# Mutating a minibinder against ThiS

The target was the thiamine biosynthesis protein ThiS from Idiomarina piscisalsi.

Target sequence: MVLFTNGSKPSCQNLQHAQFAEVSMQITVNGKPETVNNSLRLSEFFEHQQINTAAIAVAVNGVVIHRENWHEHRLNHNDSLTVIQAVAGG

Starting binder: PVSRKALERALALMNGDLRQIVVAIVLMYEIVREGPLKKGTFTVNDRFSGSVDADTGKMTITYKGKTVEINLDDLEDDEKFLKAMKRLKKKLEQ

In silico complex, binder last:
């Protein structure tokens, strides 16, 4: 959450930048910029995208992150993700 | 599987899209090795696409109208991998 005039806060958009200096960060996914929450885990990234993960592999900055480690791997600002989702087609 | 060191060595030879292509090749191998999917295809933002077929032991990459075939066996050994990536670079940069 960040930034507005309703619901639970007067306006998250009125928050002092020092308090939430980096609530979100920029990464690239397959060469395209994406905005995500700071320190987002890979597992959370895939959940937010509503991606079926059965045939997915990912590398961060050219380093393959195996599925058993997605839960532990936190993304950083300017990380470059390569995500391959194979579609059955044989 | 290819070690991290071998992947880094291969990436040092590549520029631009070729770096992402090398990563995608390793990721396709991981998909086949890890899981139930024996065959698959993918496309990355209209820039390149690939396929993998564990039954034939083949992968392909298509980039800018050029198609390169890669043997899955090439990704089981660091030196075979580096040789295959050098060949891939040569073919895709022609």
């Amino acid at each position: 959450m960040v930034l507005f005039t309703n619901g639970s806060k007067p306006s998250c958009q009125n928050l002092q930048h020092a308090q939430f200096a980096e609530v979100s960060m920029q990464i690239t996914v397959n060469g395209k910029p994406e905005t995500v929450n700071n320190s987002l885990r890979l597992s959370e990234f895939f959940e937010h995208q509503q991606i079926n993960t059965a045939a997915i592999a990912v590398a961060v900055n050219g380093v393959v992150i195996h599925r058993e480690n997605w839960h532990e791997h936190r993304l950083n600002h300017n990380d470059s993700l390569t995500v391959i989702q194979a579609v059955a087609g044989g | 599987p290819v070690s991290r060191k071998a992947l880094e060595r291969a990436l040092a030879l590549m520029n631009g899209d070729l770096r992402q292509i090398v990563v995608a090749i390793v990721l396709m191998y991981e998909i086949v090795r890890e899981g139930p999917l024996k065959k698959g295809t993918f496309t990355v933002n209209d820039r390149f696409s690939g396929s993998v077929d564990a039954d034939t032991g083949k992968m392909t990459i298509t980039y800018k109208g050029k198609t390169v075939e890669i043997n899955l066996d090439d990704l089981e050994d660091d030196e075979k991998f580096l040789k295959a990536m050098k060949r891939l670079k040569k073919k895709l940069e022609q």

All structures and binding effects described here were predicted by computation, not measured.

## 1. Position 29

The first mutant had histidine in place of binder Tyr29, a second-helix residue with no steady target contact. It was predicted to grip the target about as tightly as the starting design, which remained the template, the best design so far. His29 made no steady contact either, which probably explains the tolerance, although binder Asn45 lost its hydrogen bond to the backbone of target Asn30.

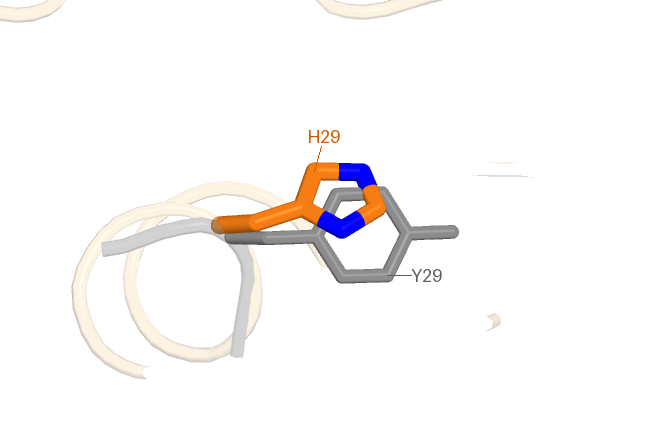
Histidine in place of Tyr29, with no target residue close enough to draw; close-ups show old side chains in gray, new ones in orange and target residues in blue. Throughout, dashed lines are the polar contacts of just the one model drawn; only those that persist from model to model count as bonds in the text.

## 2. Position 11

Phenylalanine went in place of Leu11, which grazed target Gly62 from the binder's first helix. Predicted affinity fell, and the template stayed. Phe11 had no steady target contact, and binder Ile31 left target Ile56, though new contacts formed elsewhere. The larger ring may have disturbed the binder's own packing.

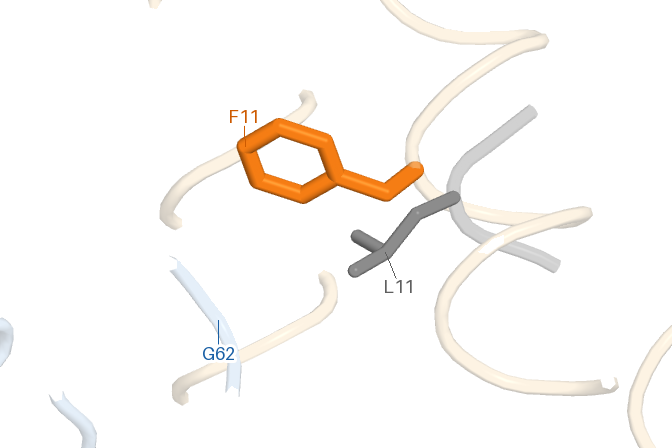
Phenylalanine in place of Leu11, with target Gly62.

## 3. Positions 24 and 27

This mutant had serine in place of Ala24 and phenylalanine in place of Leu27, both in the second helix. Ala24 rested on target Ile84, while Leu27 lay against target Ala57, Val58, Ala59, Val64, Thr82 and Ile84. The mutant was predicted to lose much affinity and was dropped. No reliable complex emerged, so explanations are tentative: the ring may have crowded this largely hydrophobic patch, or the serine hydroxyl may have suited it poorly.

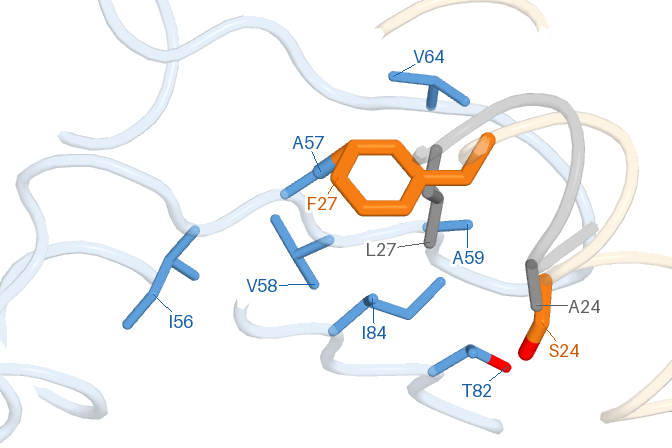
Serine in place of Ala24 and phenylalanine in place of Leu27, with target Ala57, Val64 and Ile84.

## 4. Positions 27 and 40

Glutamate went in place of Leu27, on that same patch, and threonine in place of Gly40, which brushed target Val87 and Gly89 from the first strand. With these mutations, the target was expected to be held far more weakly, so neither was kept. The binder's placement was uncertain. Burying a carboxylate among nonpolar groups is costly and may have been responsible, but Thr40 could have contributed.

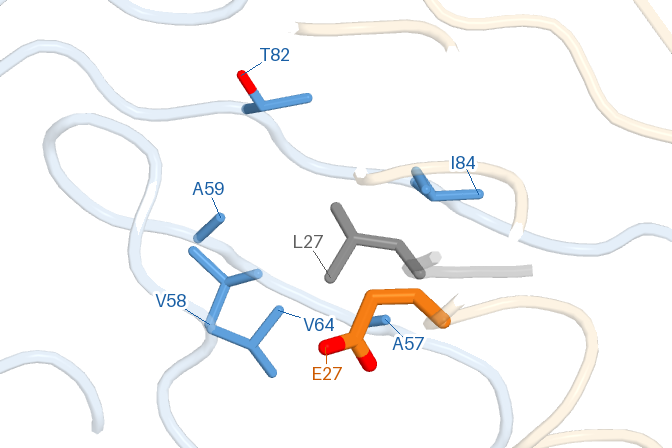
Glutamate in place of Leu27, with target Ala57, Ala59 and Ile84.

## 5. Positions 27, 39 and 47

Here tyrosine stood in place of Leu27, glutamine in place of Lys39, and glutamine in place of Arg47. Leu27 covered the hydrophobic patch, Lys39 skimmed target residues 87 to 90, and Arg47, in the second strand, hydrogen-bonded to the backbone of target Asn30. According to the prediction, the binder became much worse at holding the target, and the template stood. With no trustworthy arrangement to inspect, tyrosine's bulk and the removal of arginine were both plausible causes.

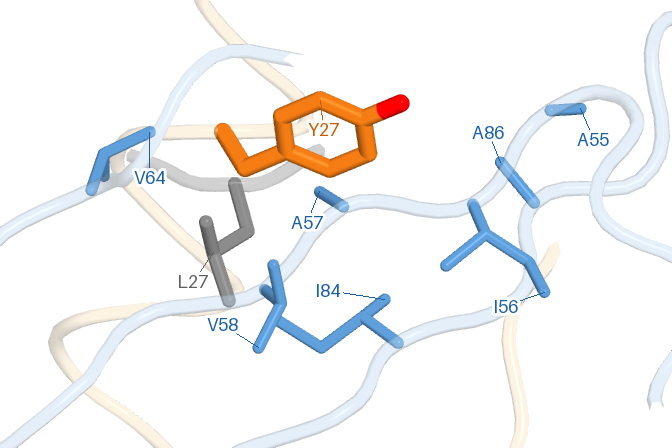
Tyrosine in place of Leu27, with target Ala57, Val64 and Ile84.

## 6. Positions 27 and 34

The mutations were isoleucine in place of Leu27, on the patch, and aspartate in place of Glu34, which lightly touched target His66 and Arg67. This form was predicted to grip less tightly and was set aside. Ile27 no longer packed against target Ala57 or Val58, and Asp34 had no steady contact. Binder Ile31 also lost target Ile56, Ala57 and Ile84, despite gains along the binder's first strand. Isoleucine branches closer to the backbone than leucine and may have seated the helix differently.

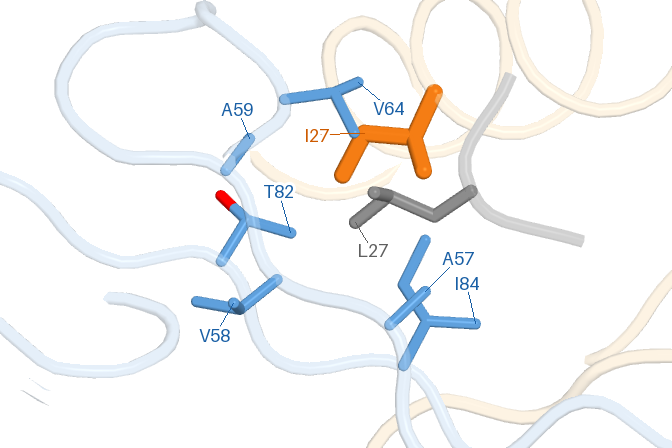
Isoleucine in place of Leu27, with target Ala57, Val58 and Ile84.

## 7. Positions 27 and 39

Isoleucine in place of Leu27 was next paired with aspartate in place of Lys39, which lay loosely beside the target's C-terminal tail. Computed affinity fell relative to the template, which was retained. Asp39 formed a backbone hydrogen bond with target Gly89, but Ile27 missed target Ala57 and Val64, and binder Ala24 and Ile31 left target Ile84. Both isoleucine mutants thus suggested that shape mattered as well as hydrophobicity, though neither isolated the mutation.

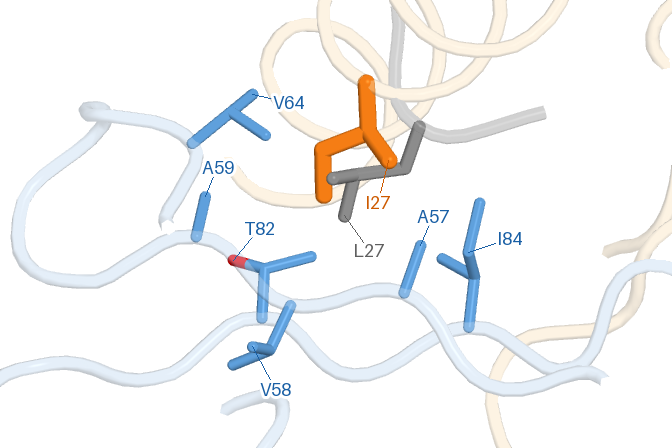
Isoleucine in place of Leu27, with target Ala57, Val64 and Ile84.

## 8. Positions 23 and 27

This mutant carried threonine in place of Val23, which contacted target Thr82, and phenylalanine in place of Leu27 on the adjoining patch. It was expected to lose a great deal of affinity and was discarded. No dependable binding mode was found, as with every aromatic residue tried at position 27. A ring was probably too bulky there, although the added polarity of Thr23 could also have mattered.

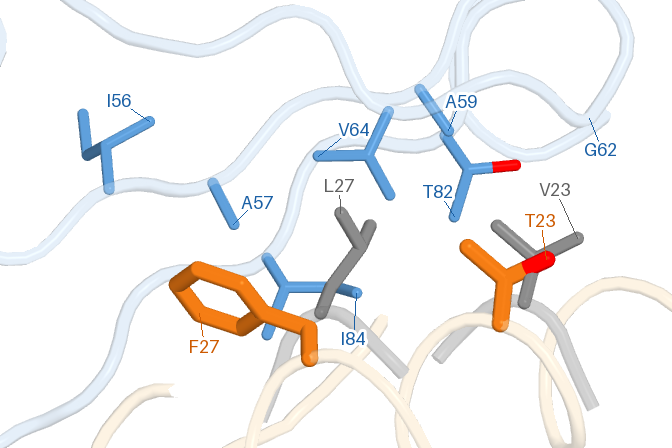
Threonine in place of Val23 and phenylalanine in place of Leu27, with target Ala59, Thr82 and Ile84.

## 9. Position 8

Serine went in place of Glu8, a first-helix residue without steady target contact. With this mutation, the target was predicted to be held more tightly, and the mutant became the template. Ser8 also stayed off the target, but binder Gln20 gained a hydrogen bond to target Thr82. Any effect was presumably indirect, since that bond had also appeared in mutants that fared worse.

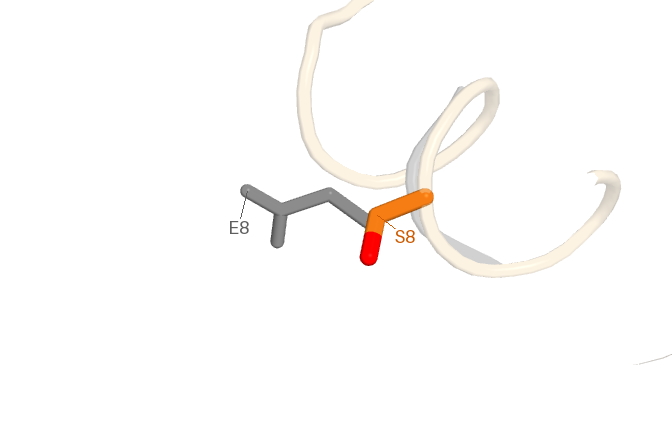
Serine in place of Glu8, with no target residue near enough to draw.

## 10. Positions 20, 28 and 37

This mutant combined glutamate in place of Gln20, alanine in place of Met28, and proline in place of Leu37. In the second helix, Gln20 lay against target Asn30 and hydrogen-bonded to target Thr82, while Met28 touched target Ala86. Leu37, in a loop, touched target Ala88. According to the prediction, the binder became better at holding the target, and all three mutations entered the template.

Glu20 kept the glutamine's contacts and also packed against Thr82. Ala28 had no steady contact, Pro37 rested on target Ala55, and binder Lys39 lost a backbone hydrogen bond with target Gly89. A carboxylate is a strong hydrogen-bond acceptor and proline stiffens a loop, so either might have helped.

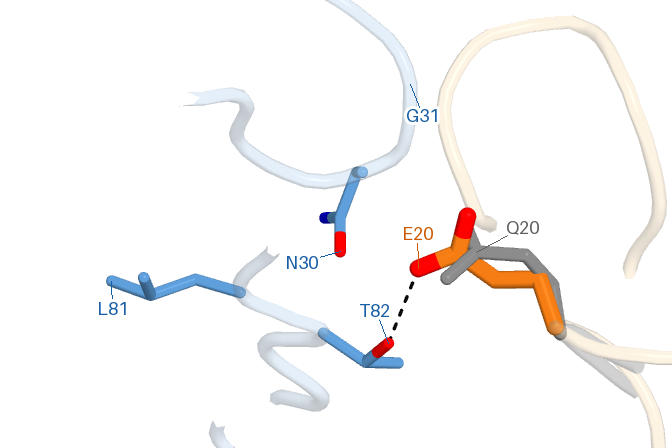
Glutamate in place of Gln20, with target Asn30 and Thr82.

## 11. Positions 20 and 28

Arginine went in place of Glu20, the partner of target Asn30 and Thr82, and methionine in place of Ala28, which had no steady contact. This form was predicted to grip far less tightly and was not kept. Arg20 only grazed target Gly31 and Ser80, Met28 only grazed target Ile84, and binder Thr41 lost its backbone hydrogen bond with target Val87. Losing the glutamate's contacts was a likely cause, though the pairing left this open.

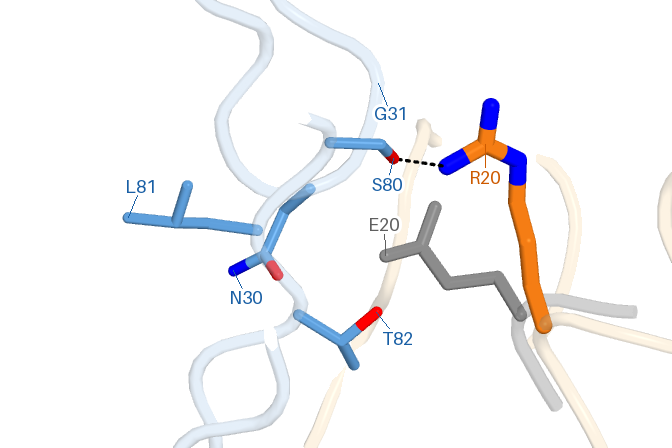
Arginine in place of Glu20, with target Asn30, Ser80 and Thr82.

## 12. Position 20

Arginine in place of Glu20 was then tested alone, at the same site beside target Asn30 and Thr82. Predicted affinity fell sharply, leaving the template unchanged. Arg20 merely brushed target Asn30, Gly31 and Ser80, and the bond to Thr82 was gone. This mutation therefore sufficed for a large predicted loss, probably because a long, positive hydrogen-bond donor could not replace a shorter acceptor.

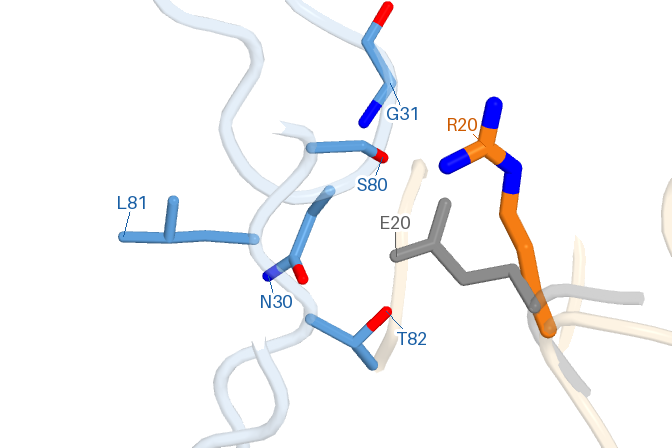
Arginine alone in place of Glu20, with target Asn30, Gly31 and Thr82.

## 13. Position 47

Lysine went in place of Arg47, which hydrogen-bonded to the backbone of target Asn30. The mutant was predicted to lose much affinity and was dropped. Lys47 just reached target Gly31, and binder Glu20 lost both its bond and its packing with target Thr82. Since the charge was unchanged, the reach and multiple donors of arginine's guanidinium group probably mattered, perhaps also for positioning Glu20.

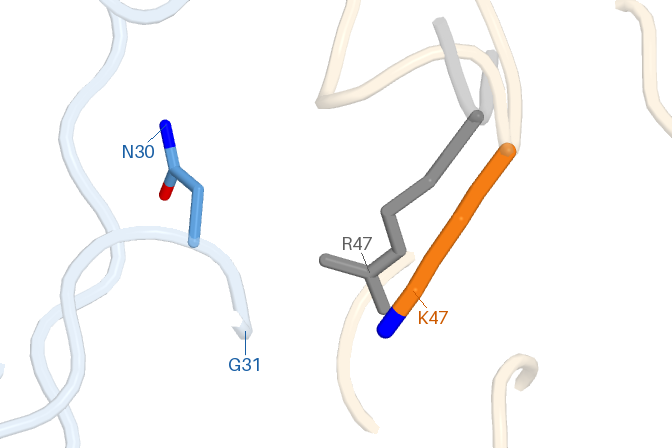
Lysine in place of Arg47, with target Asn30 and Gly31.

## 14. Positions 20, 36 and 58

Arginine in place of Glu20 was combined with leucine in place of Pro36, in a loop, and isoleucine in place of Lys58, in the third strand. Only Glu20 had steady target contacts, with Asn30 and Thr82. With this set, the target was expected to be held far more weakly, so the template remained. Arg20 again lacked the Thr82 bond, Leu36 skimmed target Ala54 and Ala55, and Ile58 stayed clear. The arginine alone could have accounted for the result.

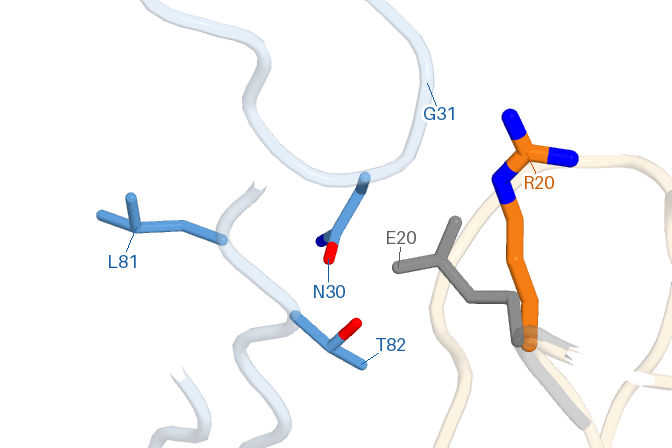
Arginine in place of Glu20, with target Asn30, Leu81 and Thr82.

## 15. Positions 28 and 52

This mutant had methionine in place of Ala28 and alanine in place of Val52, in the second strand. Neither old residue contacted the target steadily. According to the prediction, the pair made the binder better at holding the target, and both were carried forward. Met28 packed against target Ala86, binder Pro37 added target Ala88, and Ala52 remained off the interface. Extra nonpolar contact may have helped, but an indirect effect of Ala52 could not be excluded.

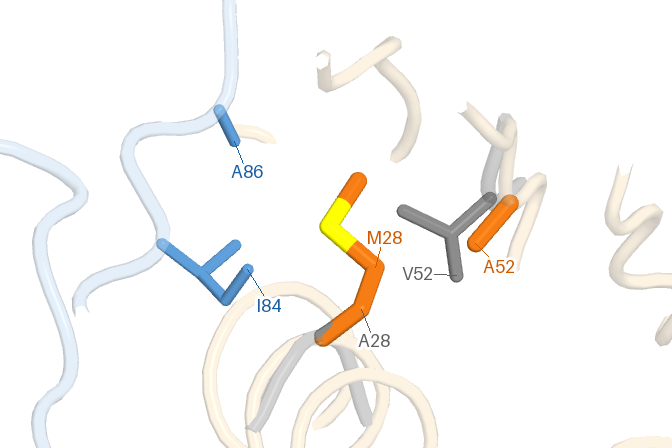
Methionine in place of Ala28 and alanine in place of Val52, with target Ile84 and Ala86.

## 16. Position 20

Asparagine went in place of Glu20, which packed against target Asn30 and Thr82 and hydrogen-bonded to the latter. This form was predicted to grip much less tightly and was set aside. Asn20 kept the bond and the Asn30 contact but no longer packed against Thr82. Further along the helix, binder Ala24, Met28 and Ile31 lost target Ile84, Ala86 and Ala55, respectively, with Met28 moving to Ile84. The shorter, neutral side chain may have preserved its bond at the cost of shifting the helix.

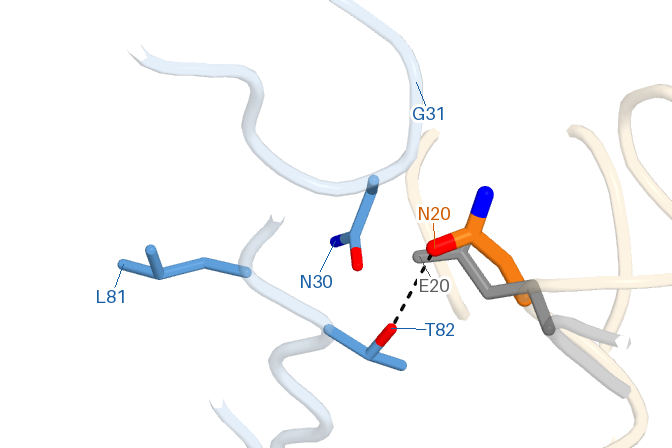
Asparagine in place of Glu20, with target Asn30 and Thr82.

## 17. Positions 20 and 24

The mutations were aspartate in place of Glu20, the partner of target Asn30 and Thr82, and glycine in place of Ala24, which rested on target Ile84. Computed affinity fell steeply, and the template stayed. Asp20 hardly reached Thr82, and Gly24 only brushed Thr82 and Ile84. Aspartate kept the charge but was probably too short, while glycine removed a methyl group and may have loosened the helix.

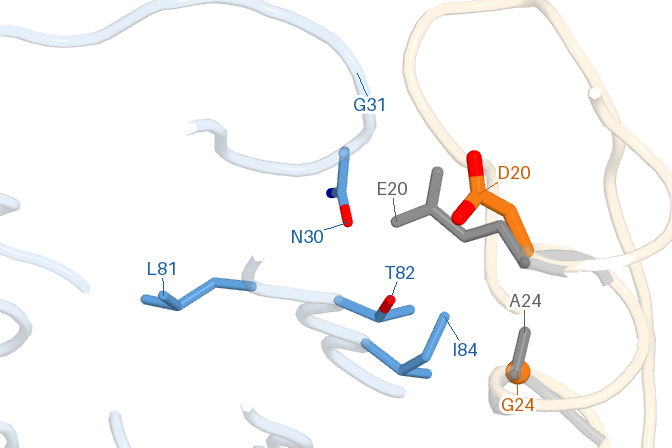
Aspartate in place of Glu20 and glycine in place of Ala24, with target Asn30, Thr82 and Ile84.

## 18. Positions 20 and 24

Tyrosine went in place of Glu20, beside target Asn30 and Thr82, and methionine in place of Ala24, over target Ile84. The mutant was expected to lose considerable affinity and was discarded. Tyr20 packed against target Asn30, Gly31 and Thr82 but hydrogen-bonded to target Ser80 instead, while Met24 stayed on Ile84. The binder's first strand gained contacts, yet its Met28 lost target Ala86 and its Ile31 lost target Ala55 and Ile56. The added bulk may have levered the helix away.

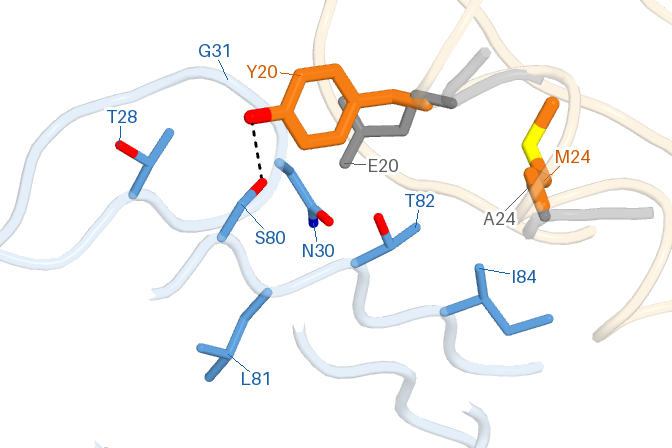
Tyrosine in place of Glu20 and methionine in place of Ala24, with target Ser80, Thr82 and Ile84.

## 19. Positions 44 and 45

This mutant had leucine in place of Val44 and threonine in place of Asn45. Val44, in the first strand, lay against target Asn30. Asn45, in the following loop, hydrogen-bonded to that residue's backbone and touched target Lys32. With both mutations, the target was predicted to be held far more weakly, and neither was adopted.

Leu44 kept Asn30 and added target Thr82, but Thr45 only grazed Asn30. Binder Arg47 lost its backbone bond, and binder Glu20 stopped packing against Asn30 and Thr82. Leucine may have crowded Glu20, or threonine may have upset the hydrogen-bond network.

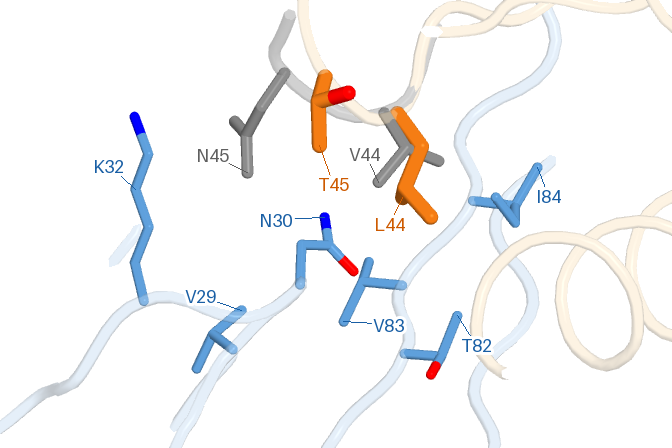
Leucine in place of Val44 and threonine in place of Asn45, with target Asn30, Lys32 and Thr82.

## The final design

The best design was mutant 15, which differed from the start by Ser8, Glu20, Pro37 and Ala52. It was predicted to bind far more tightly than the starting binder, with a confidently modelled interface.

Final binder: PVSRKALSRALALMNGDLREIVVAIVLMYEIVREGPPKKGTFTVNDRFSGSADADTGKMTITYKGKTVEINLDDLEDDEKFLKAMKRLKKKLEQ

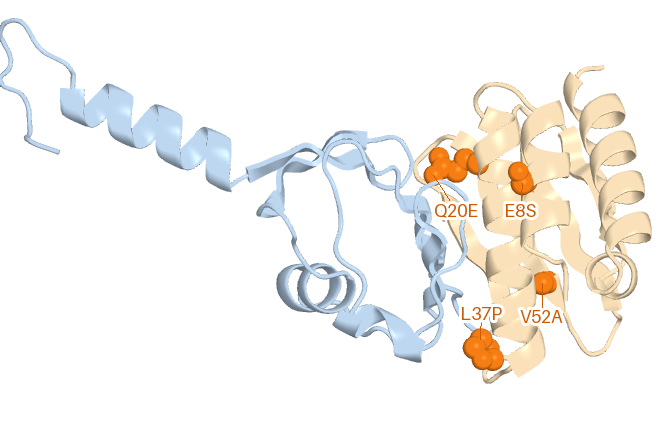
The whole final complex, with the target in pale blue, the binder in pale orange and side chains that differ from the start as orange spheres.

## What ThiS wanted from a binder

The predictions favored an aliphatic helix face over the target's strands. Binder Leu27 covered the patch around target Ala57, Ala59, Val64 and Ile84, flanked by binder Val23, a small Ala24, Met28 and Ile31. Every mutant with an aromatic residue, glutamate or isoleucine at position 27 fared worse, although each carried other mutations.

Around target Asn30 and Thr82, the predictions favored polar side chains of the right reach. Glutamate at binder position 20 appeared best, with glutamine workable, while the shorter, bulkier and positive alternatives looked best avoided. Binder Asn45 and Arg47 bonded to the Asn30 backbone, with Val44 alongside, and even lysine was a poor predicted substitute for that arginine.

At the target's tail, the best model paired the backbones of binder Lys39 and Thr41 with target Gly89 and Val87, and set binder Pro37 against target Ala55 and Ala88. Extra contacts in this region did not rescue mutants that disturbed the helix face or the polar cluster.